The target is bacterial cytochrome C.

Target sequence: MKKIICILLMSLPMSSYANEEKSAGVTALSPELRSLLSQEMLALQSGMMSLIPAIISGKWEAVATTAGKIKNSYILKQKLTKAQAKELHSLLPADFIKQDQQFHYLAGMLEHAAKAAKPELISFYYSRMTESCVSCHSSYATHKFPAFSKAEKTPDHDH

Starting minibinder sequence: DKTGRQYKSYKKQFKELGLEKVFKDAESTAKKLAKEFKKEGASSEEQFKRASKVVDKLKKKYAKEVKGHKDLLQKAFFLLVIYYQQQ

The predicted pose of the binder on its target:
């Protein structure tokens, strides 16, 4: 009898389901949620890039404005329905959510440091935000950024 | 973890400057403040305001020792707050 078929159905689907369950994070998002997340990442990239000339030129008001937008999310906090927000939180790993919360906290601190015109803290928080991007992408976006899937951890660049 | 490496880097910098006593006080103070922020669910604005007041007090308390290094103490203190929130 096909006990092997039952085992294959149970073990192969269980192995496939276990693999899909283990990957049930960012990659398990519906096409619409993946698109909104991708749009958020593109907007964040643009915001992060615009901070460089503003910081270097001492344009603290521009730094605060951009950091405030990043703190408040460009798209996800602006466009998700309550149902979509619940779906997103149910599918994202707890550590992903923790890293996202840390990133937005750092953006808030950058905004406040810029409003206080404290250049050492502005540089400090910008650096922390880039590290947060890399950390989250290394854990959850290796399909998009394959260099992180094979790399040993980069040494900390303590200066 | 990069926050931990930066903690070690600041600790080493303060030791090399002969400011280890100042670093230990900043560390104890930041640890206490970080616990309060977690318990209260303090906003980033509230954390920045309170941490700024506390580091200003540390700058005054150690004014002679940290002359020329006040910005270093400020950065280290804000790193220590992040570090102890993550513990």
């Amino acid at each position: 009898m096909k006990k092997i078929i039952c085992i294959l159905l149970m073990s192969l689907p269980m192995s496939s389901y276990a693999n899909e369950e283990k990957s049930a994070g960012v990659t398990a998002l519906s096409p619409e949620l993946r698109s909104l997340l991708s749009q958020e990442m593109l907007a964040l990239q643009s915001g992060m890039m615009s901070l460089i000339p503003a910081i270097i030129s001492g344009k603290w008001e521009a730094v605060a404005t951009t950091a405030g937008k990043i703190k408040n999310s460009y798209i996800l906090k602006q466009k998700l329905t309550k149902a979509q927000a619940k779906e997103l939180h149910s599918l994202l790993p707890a550590d992903f959510i923790k890293q996202d919360q840390q990133f937005h906290y750092l953006a808030g601190m950058l905004e406040h440091a810029a409003k206080a015109a404290k250049p050492e803290l502005i540089s400090f928080y910008y650096s922390r935000m880039t590290e947060s991007c890399v950390s989250c992408h290394s854990s959850y976006a290796t399909h998009k950024f394959p260099a992180f899937s094979k790399a040993e951890k980069t040494p900390d660049h303590d200066h | 973890d990069k926050t931990g490496r930066q903690y070690k880097s600041y600790k080493k910098q303060f030791k090399e400057l002969g400011l280890e006593k100042v670093f230990k006080d900043a560390e104890s103070t930041a640890k206490k403040l970080a616990k309060e922020f977690k318990k209260e669910g303090a906003s980033s604005e509230e954390q920045f305001k309170r941490a700024s007041k506390v580091v200003d007090k540390l700058k005054k308390k150690y004014a002679k020792e940290v002359k020329g290094h006040k910005d270093l103490l400020q950065k280290a203190f804000f790193l220590l707050v992040i570090y102890y929130q993550q513990q």

All structures and outcomes here are computed: a model, not an experiment, decides each verdict.

What's the binding verdict on the binder substitution K2L?

Prediction: Indifferent, with no real change. K2, in the binder's first helix, rests against target E131, and leucine does the same. The positive charge therefore seems dispensable, even beside an acidic residue. The starting design remains the parent sequence, the one each candidate is made from and compared with.

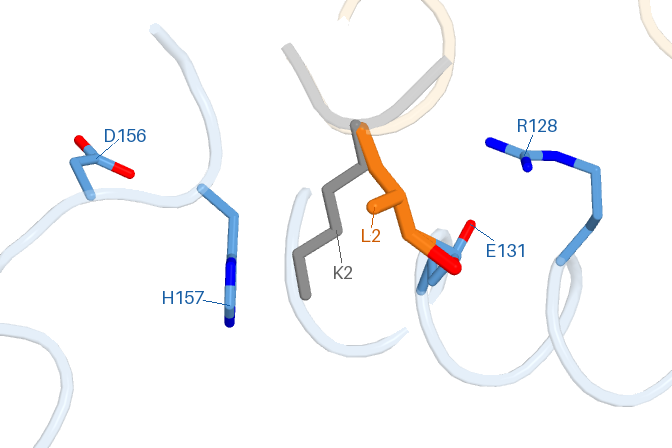
K2L is shown near target R128 and E131, with the old side chain in gray, the new one in orange and target residues in blue. Each close-up shows one of several predicted models, with close polar atoms joined by dashes; the text counts only contacts that most of the models share.

After F48I and L79P, does binding to the target go down?

Prediction: Yes, it goes down sharply. In the parent sequence, F48 of helix 3 nestles among target M109, H112, A113, A116 and L121, while L79 of helix 4 touches target F124. The candidate cannot be placed reliably on the target. Isoleucine may fill that largely nonpolar patch poorly, and proline may disrupt helix 4, but their effects cannot be separated.

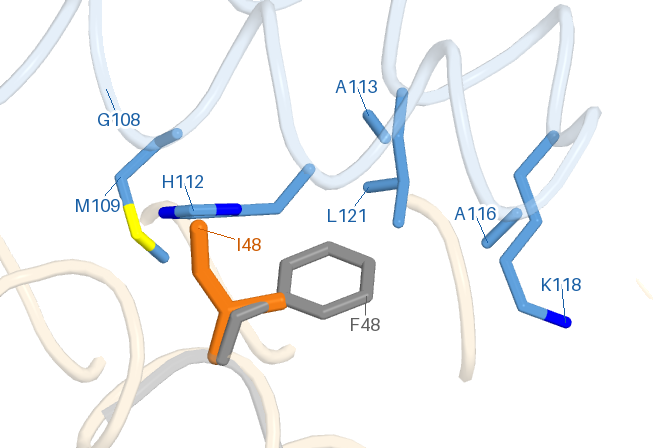
F48I is laid onto the earlier design's pose, among target M109, H112, A113, A116 and L121.

Do S44L and K75L impair binding?

Prediction: No, binding is left about level, and the parent sequence stays. In helix 3, L44 keeps serine's contacts with target Y105 and G108 but loses M109 and the hydrogen bond to H112. Binder E45 and Q47 also lose hydrogen bonds. In helix 4, L75 gives up the salt bridge to target E120 while still touching it, and reaches F124. Added nonpolar contact may offset the polar losses.

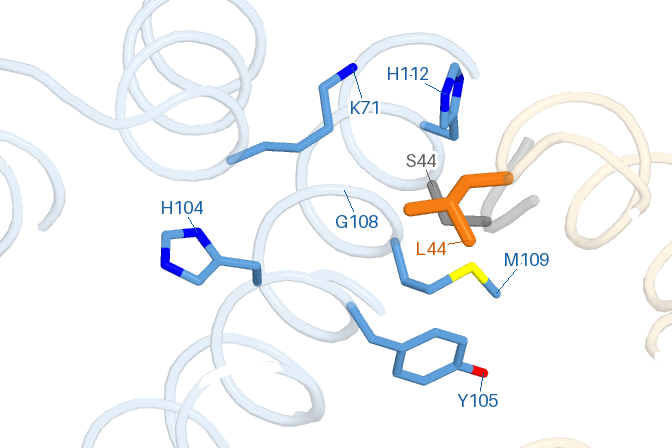
S44L is shown with target Y105, G108, M109 and H112.

Would F48Y with K75G be a gain or a loss for binding?

Prediction: A large loss. No dependable bound arrangement emerges. Tyrosine adds a hydroxyl where binder F48 meets a mostly nonpolar surface, while glycine removes the side chain that pairs with target E120 and may loosen helix 4. Either or both could be responsible.

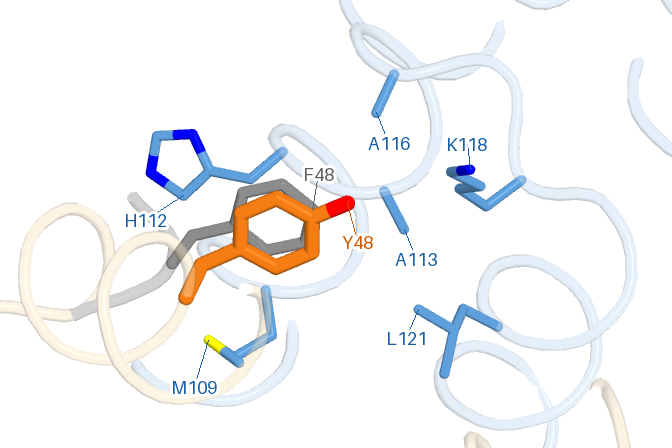
F48Y is shown among target M109, H112, A113, A116 and L121.

Is binding impaired by K2R and E45N?

Prediction: Yes, impaired. Yet binder R2 gains a salt bridge to target E131, and N45 in helix 3 keeps glutamate's contacts with target H112 while adding a hydrogen bond to it. The contacts do not explain the decline, a reminder that extra polar interactions need not improve a design.

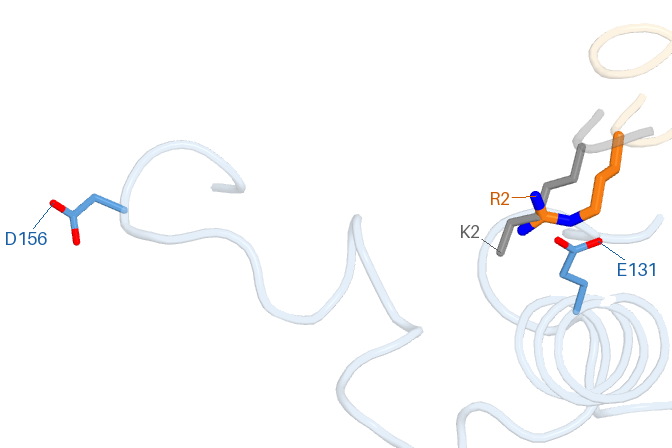
K2R is shown with target E131 and D156.

What's the verdict on R5M?

Prediction: No real change in binding. R5 in helix 1 lies against target P155, whereas methionine finds no lasting partner. That contact appears to contribute little, and the parent sequence keeps R5.

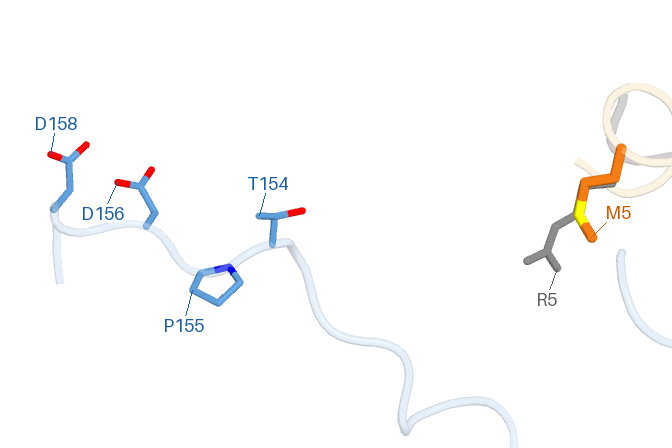
R5M is shown near target T154, P155 and D156.

With S44Y and E45H in place, does binding go down?

Prediction: Yes, a long way down. Binder S44 and E45 both hydrogen-bond to target H112 in the parent sequence, the latter through a backbone bond, but the candidate has no convincing placement. Two adjacent rings may crowd this end of helix 3, although neither substitution can be singled out.

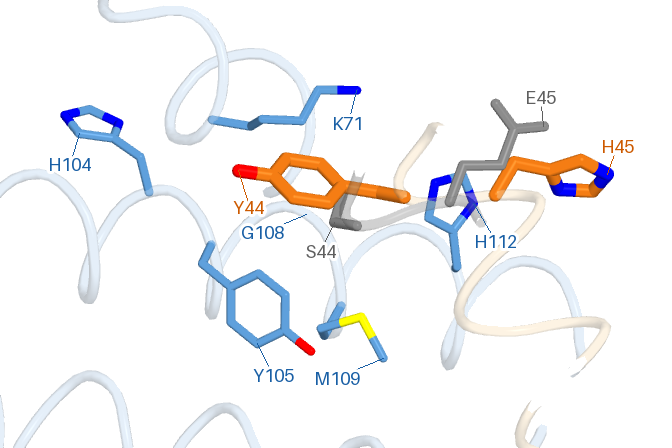
S44Y and E45H are shown with target Y105, G108, M109 and H112.

Does R5Y impair binding?

Prediction: No, binding is left intact. Like methionine, tyrosine loses the contact with target P155 and forms no persistent replacement. This strengthens the inference that binder position 5 is peripheral, and the substitution is not kept.

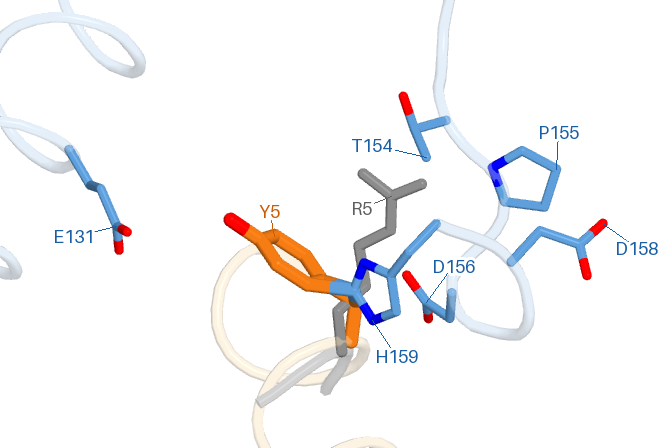
R5Y is shown near target E131, P155 and D156.

Would F48L with Q85A be a gain or a loss?

Prediction: A large loss of binding. The modelled complex is too uncertain to read contacts from. Leucine keeps binder position 48 hydrophobic but lacks the broad ring that lies against target H112 and its neighbors. Alanine cannot make the hydrogen bond from Q85, in helix 4, to target Y105. Both changes may matter.

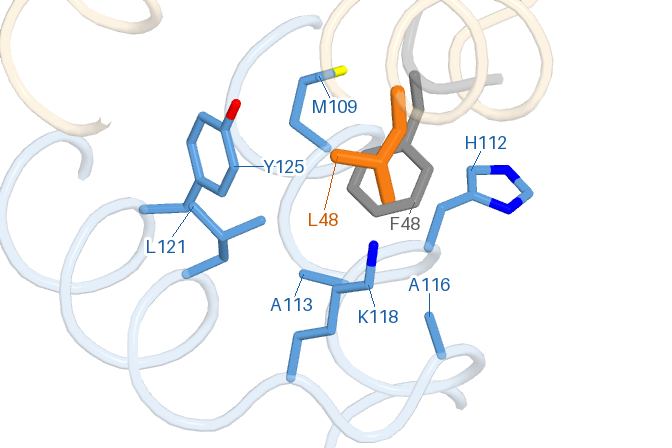
F48L is shown among target M109, H112, A113 and L121.

Is binding impaired by Q6L?

Prediction: Not at all; it's enhanced. Q6 in helix 1 hydrogen-bonds to target R128 and E131 and also leans on R128. Leucine retains only that last contact. It may suit the hydrocarbon stretch of arginine's side chain, and it costs less than an amide to remove from water. Q6L enters the parent sequence.

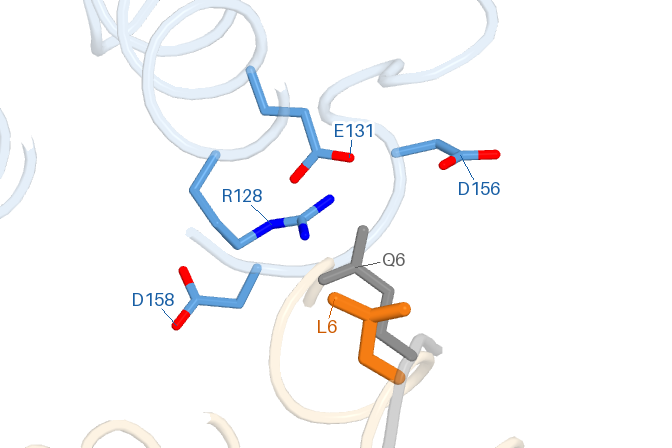
Q6L is shown with target R128 and E131.

What's the binding verdict on E45Y with F48Y?

Prediction: Unfavorable, with far weaker binding. Both original residues touch target H112, and with two tyrosines the binder settles into no trustworthy position. Crowding around that histidine is plausible, as is a poorly accommodated hydroxyl at binder position 48, but the blame cannot be divided.

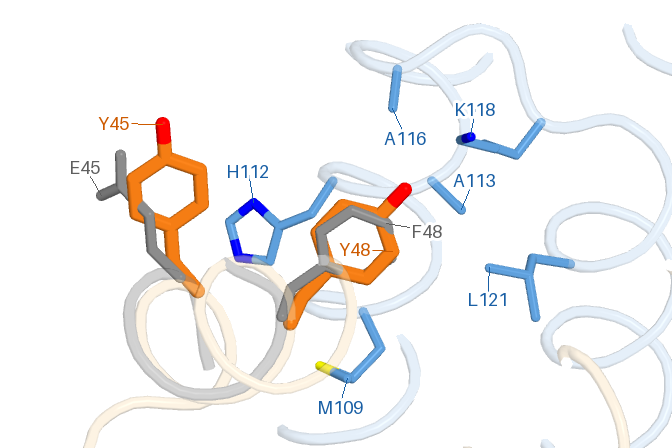
F48Y and E45Y are laid onto the earlier design's pose, near target M109, H112, A116 and L121.

After S52L and Q74S, does binding go down?

Prediction: No, it goes up instead. S52 in helix 3 has no consistent partner, but leucine reaches K118 in a target loop. In helix 4, Q74 rests on target L121, while the shorter serine only grazes E120 and L121.

Nearby, binder K75 shifts its packing from target E120 to F124, binder F78 picks up target Y125, and binder S44 loses target G108 and M109. Lengthening one side chain and shortening another may let the helices seat better. Both substitutions are carried forward, with their separate contributions unknown.

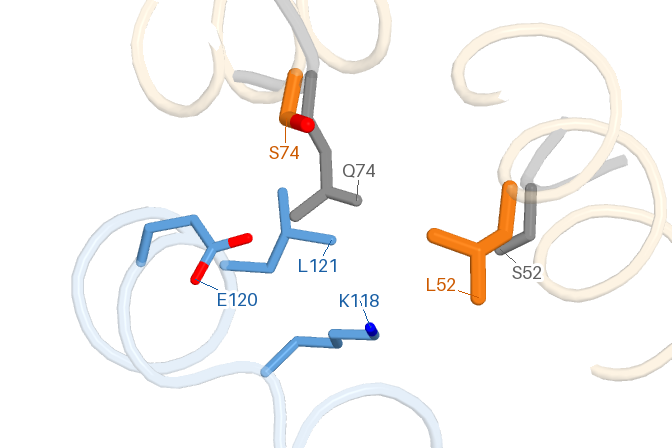
Q74S and S52L are shown with target K118, E120 and L121.

Does E45F impair binding?

Prediction: Yes, binding is severely impaired. Phenylalanine preserves both the contact with target H112 and the backbone hydrogen bond to it, though binder Q85 loses its hydrogen bond to target Y105. This hardly explains so large a drop. Still, the substitution stands alone, and with the earlier histidine and tyrosine candidates it suggests that binder position 45 tolerates aromatic rings poorly.

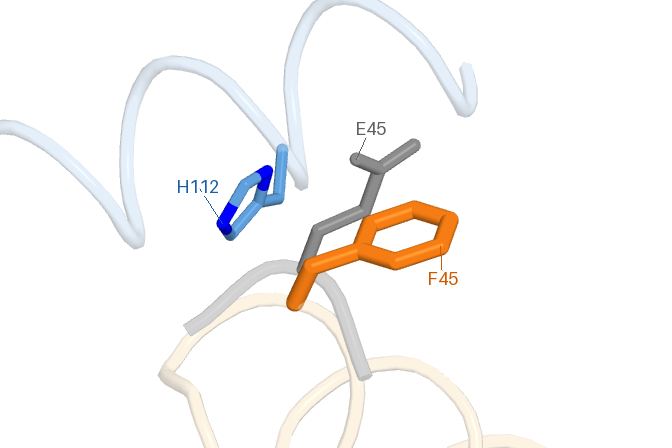
E45F is shown beside target H112.

Would F78V with I82E be a gain or a loss for binding?

Prediction: A gain. In helix 4, F78 touches target M109, L121 and Y125, whereas the smaller valine meets L121 and F124. I82 lies on target F124, but glutamate instead hydrogen-bonds to Q102 and Y105, rests against Y105 and forms a salt bridge with R128. A carboxylate seems well matched to this group of hydrogen-bond donors, though the credit belongs to the pair of substitutions.

Elsewhere, binder K2 gains a hydrogen bond to target S135, and binder Y10 reaches target F124. Binder S44 loses its contact with target Y105, binder Q47 loses its hydrogen bond there, and binder F48 no longer touches target A116. Both substitutions join the parent sequence.

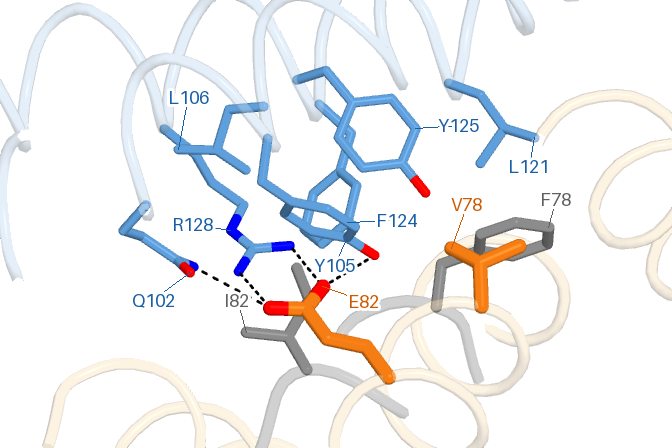
I82E and F78V are shown with target Q102, Y105, L121, F124 and R128.

Is binding impaired by K2P and E45K?

Prediction: No, it's preserved at about the same level. Proline loses the hydrogen bond to target S135, while lysine stays against target H112 and adds a backbone hydrogen bond to it. Binder V78 loses target L121, and binder E82 loses its hydrogen bond to target Y105. Position 45 apparently does not need a negative charge, although opposing effects could be cancelling. Neither substitution is kept.

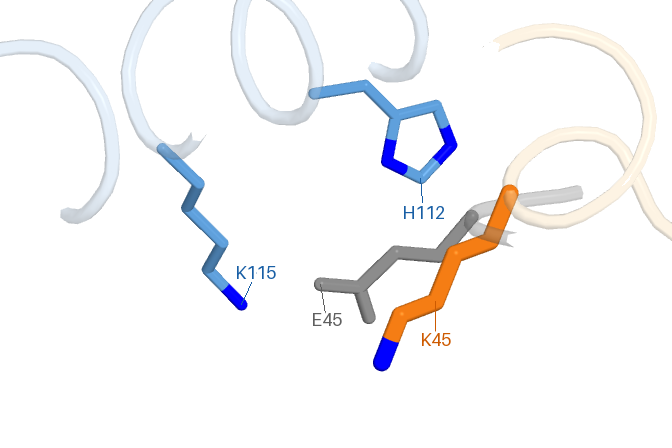
E45K is shown with target H112 and K115.

The best design overall carries Q6L, S52L, Q74S, F78V and I82E. It is predicted to bind far better than the start, and its interface is modelled with confidence.

Final sequence: DKTGRLYKSYKKQFKELGLEKVFKDAESTAKKLAKEFKKEGASSEEQFKRALKVVDKLKKKYAKEVKGHKDLLSKAFVLLVEYYQQQ

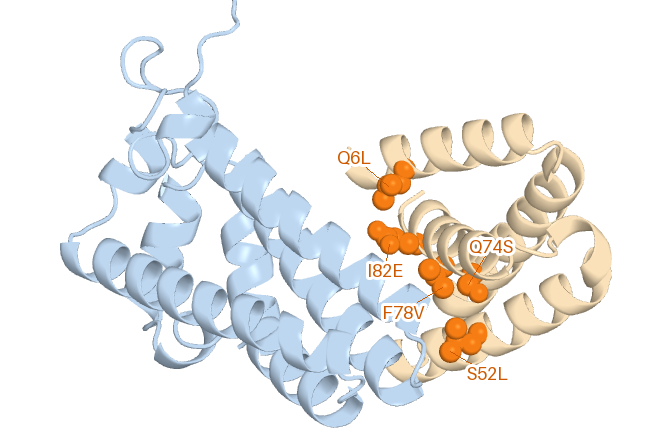
The final complex is shown with the target in pale blue, the binder in pale orange and the side chains that differ from the start as orange spheres.

What, then, does this target want from a binder? The predictions favor phenylalanine at binder position 48, against target H112, A113 and L121, with S44 and E45 also meeting H112. They favor leucine at position 6, against target R128, and leucine at 52, against target K118, together with a small serine at 74. In helix 4 they favor a compact hydrophobic residue at 78, on target L121 and F124, paired with glutamate at 82 for target Q102, Y105 and R128. Binder Y10 and K75 complete the packing around target F124, while positions 2 and 5 appear more forgiving.

The predictions argue against an aromatic ring at binder position 45 and against replacing F48, although F48 is only ever changed alongside another residue. The same caveat applies to avoiding tyrosine at 44 and proline or glycine within helix 4.